# Mutating a Minibinder Against a YciI Family Protein

The target, a YciI family protein from an unclassified Phaeobacter: RQCPQLRNHHSQLVIVPGYFGPTPSQVNVVNYKNNERERMVRWVVIFKDSIEMLEVRARKDLRDAHVAYAKDHPELLIGGGLKPEEDEPFCGALWVVEATTKAEVKKLVENDPFYFPKHRSFEIFTWGKLLEDQTATL

The starting minibinder, 74 residues long: QQQQQEEEEEELLEEADGFSPEEIREMRQTAKYLLSRAKRGGGDSPEEVQREIKVAIRLLMRLARQQQQEQQQQ

Backbone model:
């Protein structure tokens, strides 16, 4: 939304109007957002690749840039390629992303050095864990 | 003997600049799969078979170019 933070003191938040001296209200708003994680949504991106995407995956310059891109975006929590079977070619990829909006996820996808729209399509879904308390390391 | 050839192949791949040994193995496995599938009649259409063969050949050409560049830099 363009200006949801400009709605004064709405919902559960009491927003101090304007600046008050050297401790501006933007600092207080940032602290509330950091302590409240309700605005972050977990998304899944499903990529479907044409056979030509295998050529993109085989370009060393693009692969290195793609890895660097993933390292530069910690909101990309996990990503990896998909194969129908272990001995078959890649057919797509899956990402798990934390972001506020789907538009942010779309930008993340479209700025990826691996994104070639003629060879790769994607769909974005929200995703919830079945067991909220479980974690795993991959 | 075949295991020795595979070990020598992996050592050559590790010396390759650019792609890692795992990446080289993946590219070779992919090309082999696509060509084998094309030989068996390929996918659902002749166009898809042609695209698979084209991709497989291009992958093999990239591996060959990388190996050639490494030999020229000795």
């Amino acid at each position: 939304r363009q200006c949801p933070q400009l709605r004064n003191h709405h919902s559960q938040l009491v927003i101090v109007p304007g600046y008050f001296g050297p401790t501006p209200s933007q600092v207080n708003v940032v602290n509330y957002k950091n302590n409240e994680r309700e605005r972050m949504v977990r998304w899944v991106v499903i990529f479907k690749d044409s056979i030509e995407m295998l050529e993109v995956r085989a370009r060393k310059d693009l692969r290195d840039a793609h890895v660097a891109y993933a390292k530069d975006h910690p909101e990309l929590l996990i990503g990896g390629g998909l194969k129908p079977e272990e001995d078959e070619p890649f057919c797509g990829a899956l990402w798990v992303v934390e972001a506020t909006t789907k538009a942010e996820v779309k930008k993340l996808v479209e700025n990826d050095p691996f994104y070639f729209p003629k060879h790769r399509s994607f769909e974005i879904f929200t995703w919830g864990k079945l067991l909220e308390d479980q974690t795993a390391t991959l | 003997q075949q295991q020795q050839q595979e070990e020598e192949e992996e050592e050559l791949l590790e010396e390759a600049d650019g792609f890692s040994p795992e990446e080289i193995r993946e590219m070779r496995q992919t090309a082999k799969y696509l060509l084998s599938r094309a030989k068996r009649g390929g996918g659902d259409s002749p166009e898809e078979v042609q695209r698979e063969i084209k991709v497989a050949i291009r992958l093999l050409m990239r591996l060959a170019r990388q190996q050639q560049q490494e030999q020229q830099q000795q």

The site combined a largely helical stretch of the target, from I51 to D64, with loop residues between K83 and F90. Target I51, L54, A58, P89 and F90 offered nonpolar surface, bordered by acidic E52, E55 and E88 and basic R59, K60, R63 and K83. The binder approached mainly with its second and third helices.

Every structure and outcome here reflects a computed view of the interface, not a laboratory measurement. Each step was compared with the parent sequence, the best design up to that point.

## Step 1: E26->K, L34->M, R51->E, V55->P

With E26->K, L34->M, R51->E and V55->P, the design ranked far lower. In the parent sequence, binder E26 and R51 formed salt bridges with target K83 and E52, respectively, while binder L34 and V55 lay against target I51. The variant could not be placed reliably, but reversing both charges and putting proline inside a helix were plausible causes.

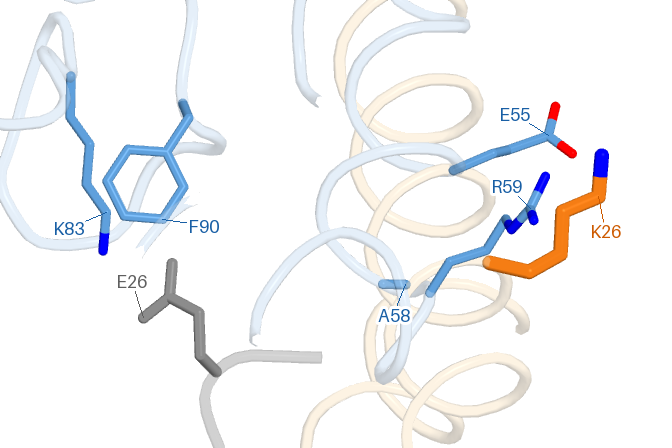
Binder E26->K, overlaid on the parent's pose, with the old side chain gray, the new one orange and target residues, including K83 and F90, blue. Only one of the repeated predictions is pictured each time, with dashes for its possible hydrogen bonds; a bond that most other predictions lack is treated as absent in the text.

## Step 2: Y33->R, R51->Q

The pair Y33->R and R51->Q was computed to be unfavorable. Binder Y33 had hydrogen-bonded to target E88 and rested on target E88 and P89. No dependable pose emerged, so a cost from losing the ring, or the salt bridge from binder R51 to target E52, could only be inferred.

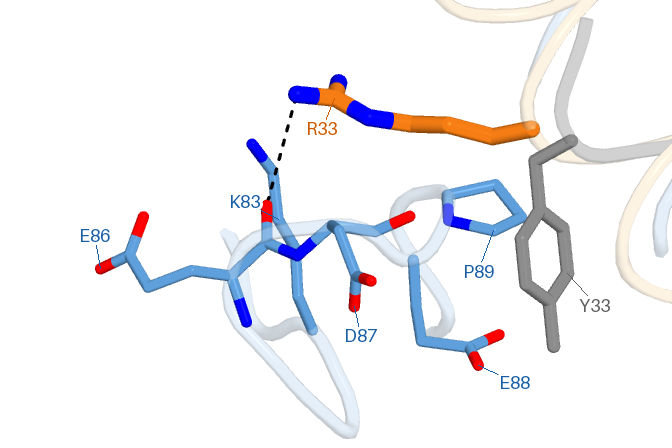
Binder Y33->R beside target E86, D87, E88 and P89.

## Step 3: E26->W, M27->L, L34->N, V55->Q

Combining E26->W, M27->L, L34->N and V55->Q ranked much lower, and the binder's placement became uncertain. Polar amides replaced nonpolar side chains that had covered target I51, and tryptophan could not keep the salt bridge to target K83. Either loss may have mattered.

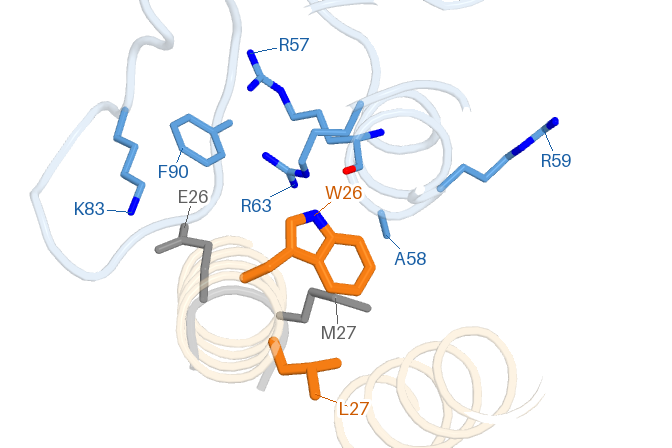
Binder E26->W and M27->L, overlaid on the parent's pose, near target A58, R63, K83 and F90.

## Step 4: M27->I, L59->I

The mutations M27->I and L59->I were computed to be favorable. Binder I27 kept methionine's contact with target A58. Binder L59 had only grazed target L54 and A58, whereas I59 settled against both and against target E55. Isoleucine branches nearer the backbone than leucine, which may have suited this surface.

The pose also shifted: binder E26 traded target K83 for R63, binder L34 left target I51, and binder R62 came near the like charge of target R59. Both mutations entered the parent sequence.

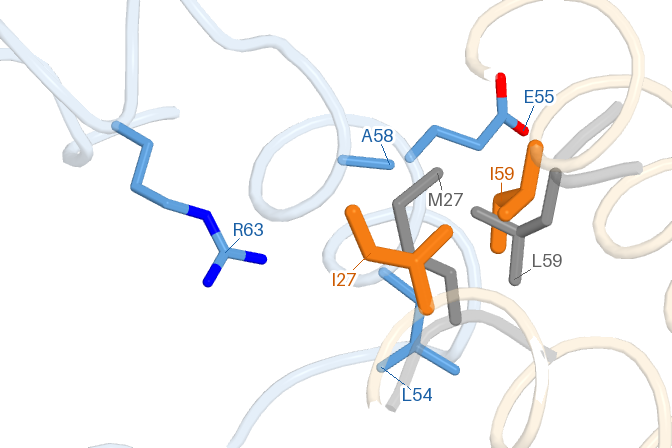
Binder L59->I and M27->I with target L54, E55, A58 and R63.

## Step 5: E14->R, P21->A, E52->L, R62->E

The variant carrying E14->R, P21->A, E52->L and R62->E ranked higher. Binder L52 made a nonpolar contact with target I51, which the glutamate had scarcely reached. Binder E62 stayed against target R59 without arginine's like charge. Either change could explain the gain more readily than binder positions 14 and 21, which had no lasting target contact. All four were carried forward.

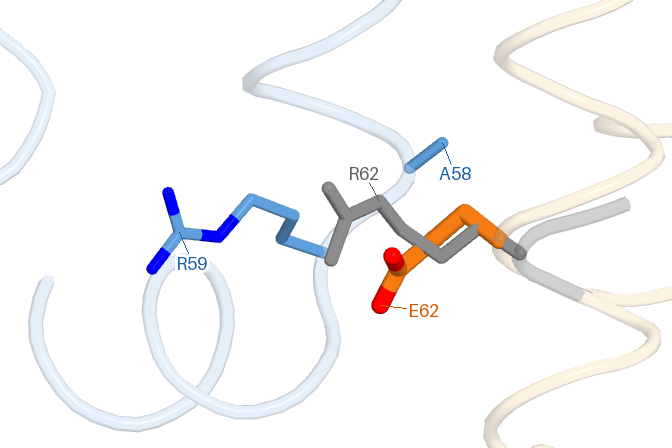
Binder R62->E next to target A58 and R59.

## Step 6: F19->L, Y33->W

Together, F19->L and Y33->W ranked above the parent sequence. Binder L19 touched target K60 but, unlike phenylalanine, not target R63. Binder W33 gave up tyrosine's hydrogen bond while remaining on target E88 and P89, suggesting that a broad ring mattered more than the hydroxyl.

Elsewhere, binder E23 gained a salt bridge to target K60, and binder Q66 gained hydrogen bonds to the backbone of target A58 and K60. The credit could not be divided, and both mutations were kept.

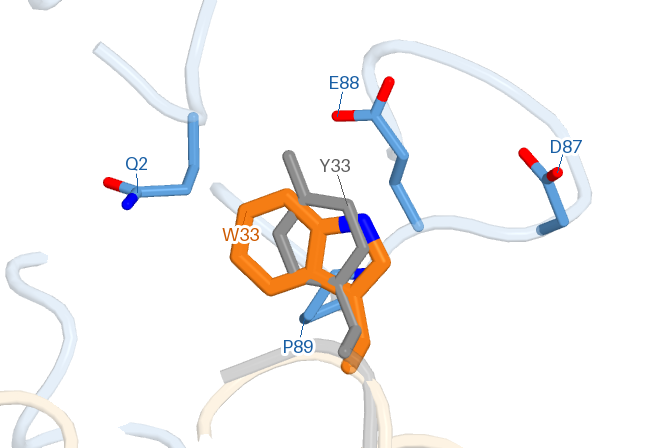
Binder Y33->W with target D87, E88 and P89.

## Step 7: E26->H, E48->M, R58->E, Q66->R

The set E26->H, E48->M, R58->E and Q66->R was computed to be strongly unfavorable. At binder position 58, a salt bridge with target E55 became a likely repulsion. Binder E26, by now paired with target K83 again, gave way to a histidine that hardly reached it. Binder R66 lacked glutamine's hydrogen bonds to the target backbone, and the pose moved.

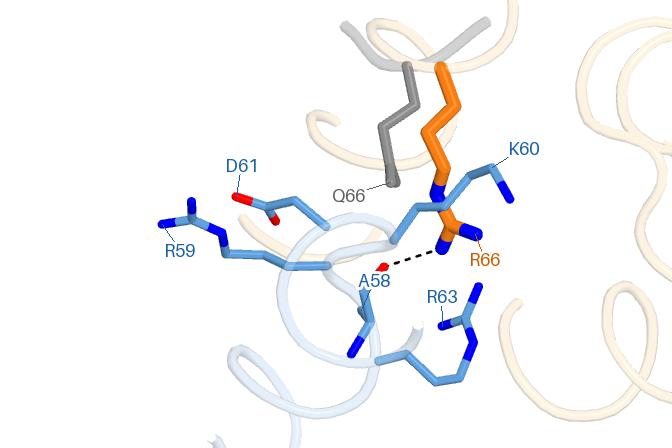
Binder Q66->R near target A58, R59 and K60.

## Step 8: D17->Q, V49->I

Introducing D17->Q and V49->I left the ranking essentially unchanged. Neither binder position held a steady contact with the target before or after, and the parent sequence was retained.

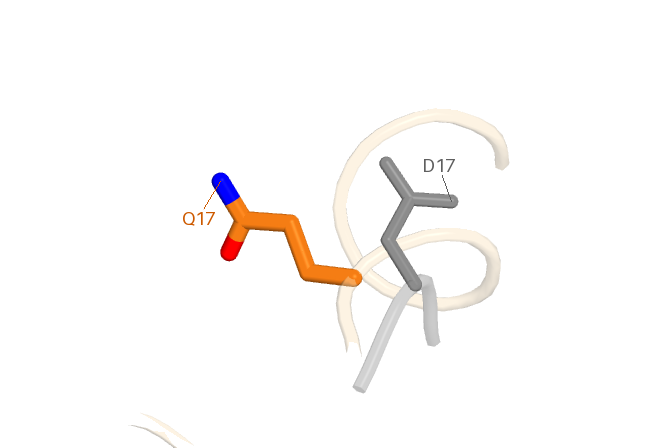
Binder D17->Q, with no target residue close enough to show.

## Step 9: W33->I, I59->Y

After W33->I and I59->Y, the design ranked far lower and had no trustworthy pose. Isoleucine removed the ring that had covered target E88 and P89, while tyrosine may have been too large for the space beside target L54, E55 and A58.

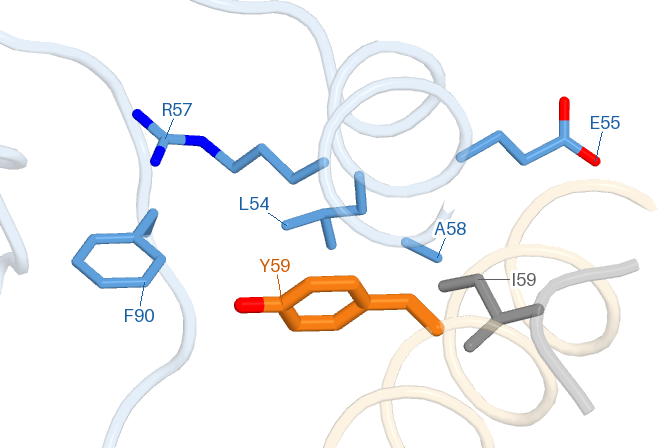
Binder I59->Y among target L54, E55, A58 and F90.

## Step 10: E15->G, E62->I

The pair E15->G and E62->I ranked about level with the parent sequence and was not adopted. Binder position 15 made no steady target contact. Binder I62 touched target E55 and A58 as well as R59, so wider contact did not necessarily bring a higher rank.

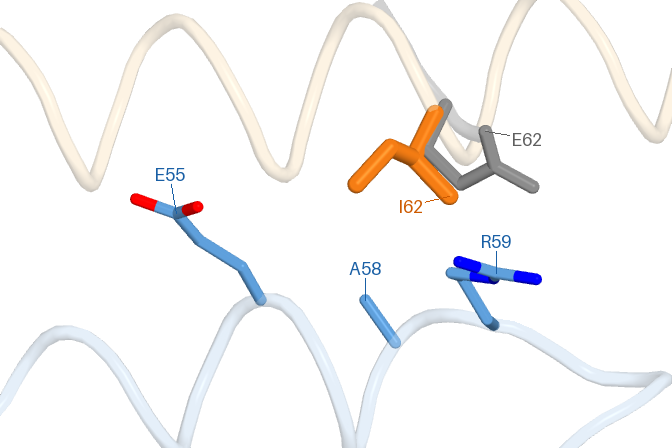
Binder E62->I with target E55, A58 and R59.

## Step 11: E15->S, M61->L, E62->I, Q66->A

As a group, E15->S, M61->L, E62->I and Q66->A were computed to be unfavorable. Binder A66 lost the hydrogen bonds to the backbone of target A58 and K60, and binder E26 parted from target K83. New contacts from binder S15 to target R59 and K60 apparently did not compensate. Since E62->I had been tolerated in step 10, losing glutamine was a reasonable suspect.

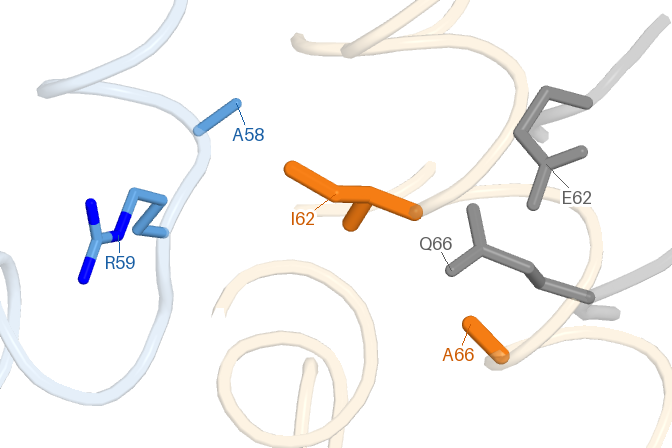
Binder Q66->A and E62->I near target A58 and R59, with the parent overlaid on the new pose.

## Step 12: L19->T, E26->D, E62->N, Q66->V

A much lower rank followed L19->T, E26->D, E62->N and Q66->V. The shorter binder D26 still paired with target K83 but no longer lay on target F90, and binder T19 and V66 both lost hold of target K60. New hydrogen bonds, from binder T19 to target R63 and binder N62 to the backbone of target A58, seemed a poor exchange.

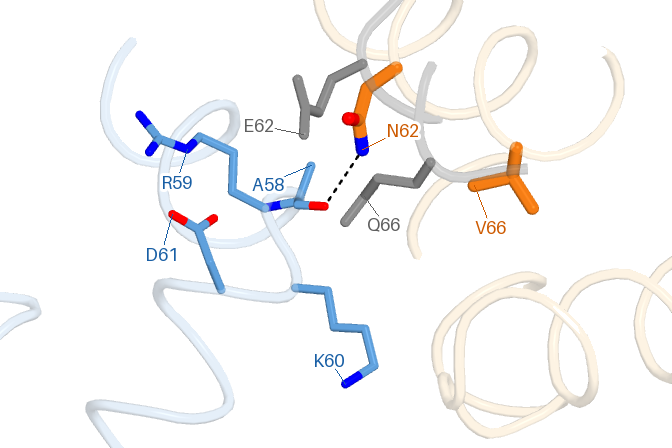
Binder Q66->V and E62->N beside target A58, R59, K60 and D61.

## Step 13: E15->Q, R51->V, R58->K, E62->D

The mutations E15->Q, R51->V, R58->K and E62->D were computed to be highly unfavorable. Binder V51 and K58 still touched target E52 and E55, respectively, but both salt bridges disappeared, and binder D62 only brushed target R59. Lysine and aspartate preserved charge, so their lost interactions suggested that reach and geometry also counted.

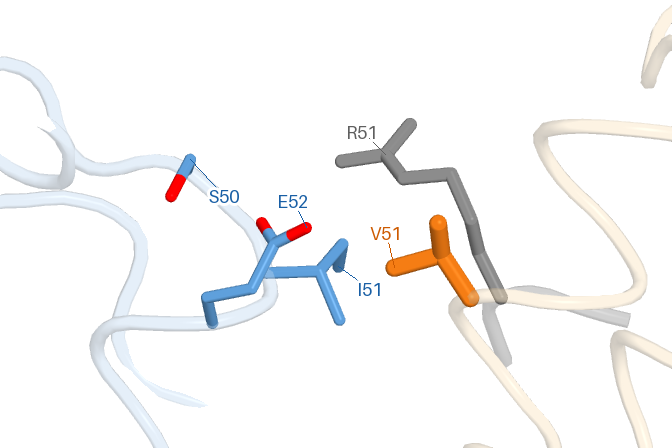
Binder R51->V with target S50, I51 and E52.

## Step 14: L12->F, L34->Y, E48->T, R51->S

With L12->F, L34->Y, E48->T and R51->S, the design ranked far below the parent sequence. Its pose was unresolved. Serine could not supply binder R51's salt bridge to target E52, and tyrosine may have crowded the spot where binder L34 met target L54.

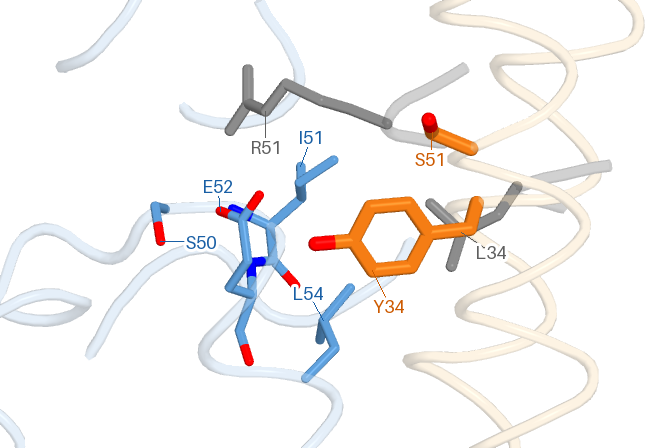
Binder R51->S and L34->Y, overlaid on the parent's pose, near target I51, E52 and L54.

## Step 15: E11->Q, D17->Q

The substitutions E11->Q and D17->Q were computed to be roughly neutral and were not kept. Binder Q11 had no steady target contact, and binder Q17 merely grazed target K60. The salt bridge from binder E23 to target K60 vanished, suggesting that it was dispensable.

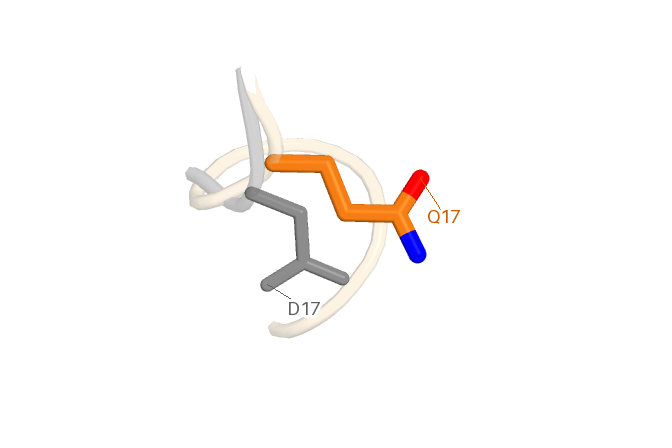
Binder D17->Q, with no target residue near enough to be drawn.

## Step 16: I59->M, E62->Q

Pairing I59->M with E62->Q ranked lower. Binder M59 still met target L54, E55 and A58, while binder Q62 stayed on target R59 and added a hydrogen bond to the backbone of target A58. These contacts did not explain the decline.

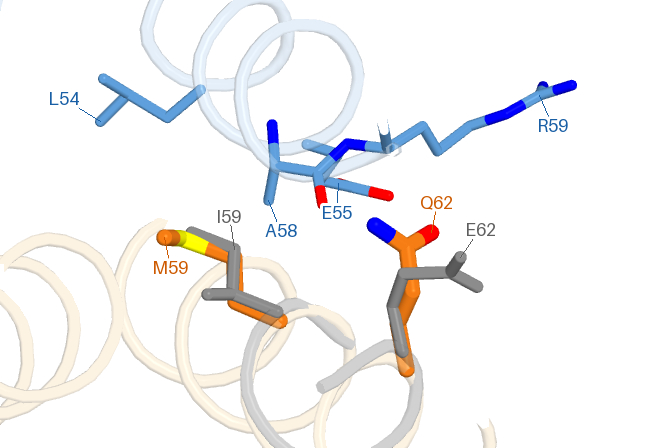
Binder I59->M and E62->Q with target L54, E55, A58 and R59.

## Step 17: D44->E, L52->N

The combination of D44->E and L52->N was computed to be unfavorable. Binder position 44, in a loop, had no lasting target contact in either form. The polar binder N52 largely lost leucine's contact with target I51, making it the likelier cause.

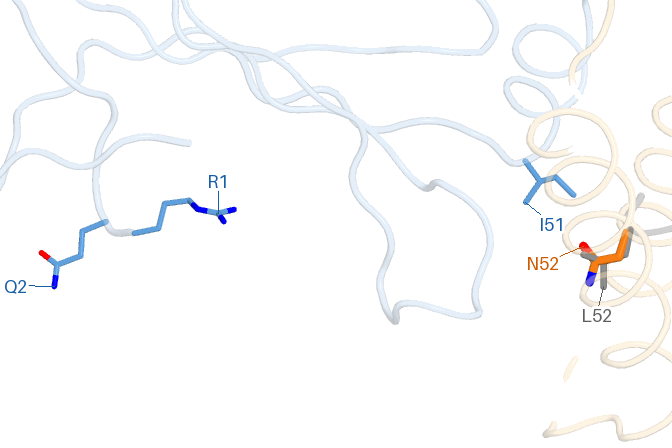
Binder L52->N near target R1, Q2 and I51.

## Step 18: D44->E, Q66->M

The variant with D44->E and Q66->M ranked lower. Binder M66 still lay against target K60 but lacked the amide that had hydrogen-bonded to the target backbone. That loss plausibly explained the result, although D44->E, shared with step 17, was never tested alone.

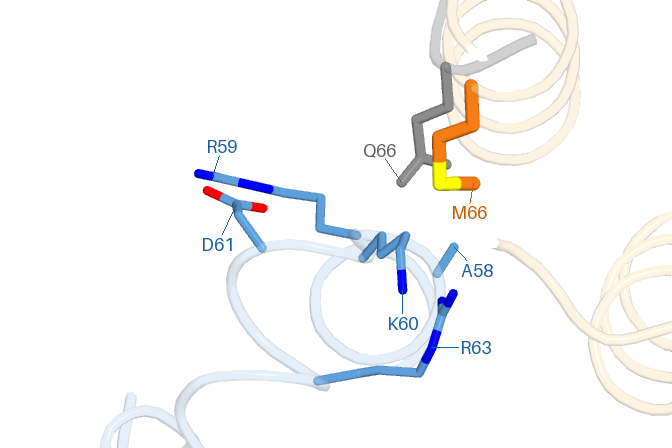
Binder Q66->M beside target A58, R59 and K60.

## The resulting design

The best design came from step 6 and carried E14->R, F19->L, P21->A, M27->I, Y33->W, E52->L, L59->I and R62->E. It ranked far higher than the start, and its interface was predicted with confidence.

Its sequence: QQQQQEEEEEELLREADGLSAEEIREIRQTAKWLLSRAKRGGGDSPEEVQRLIKVAIRILMELARQQQQEQQQQ

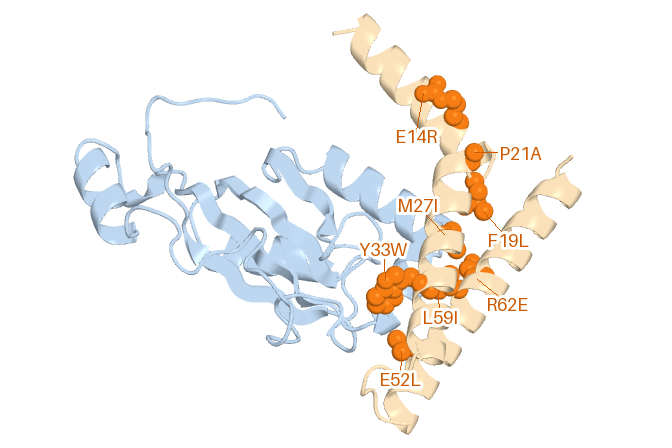
The whole final complex, with the target pale blue, the binder pale orange and side chains that differ from the start as orange spheres.

## What this target wants from a binder

The predictions favored an aliphatic center, with binder I27, L34, L52, V55 and I59 covering target I51, L54 and A58. Beside it, binder T30 spanned target L54 and P89, and an aromatic ring at binder position 33 lay over target E88 and P89.

Around that center, they favored long side chains of complementary charge: binder R51 and R58 for target E52 and E55, binder E26 for target K83, and binder E23 for target R63. Glutamine at binder position 66 offered hydrogen bonds to the target backbone, and every variant replacing it ranked lower. Binder position 62, facing target R59, accepted glutamate or isoleucine.

Because mutations always came in groups, these preferences remained inferences. The predictions argued against reversing or shortening the salt-bridging residues, removing the ring at binder position 33, and placing polar amides, proline or bulky tyrosine in the aliphatic center.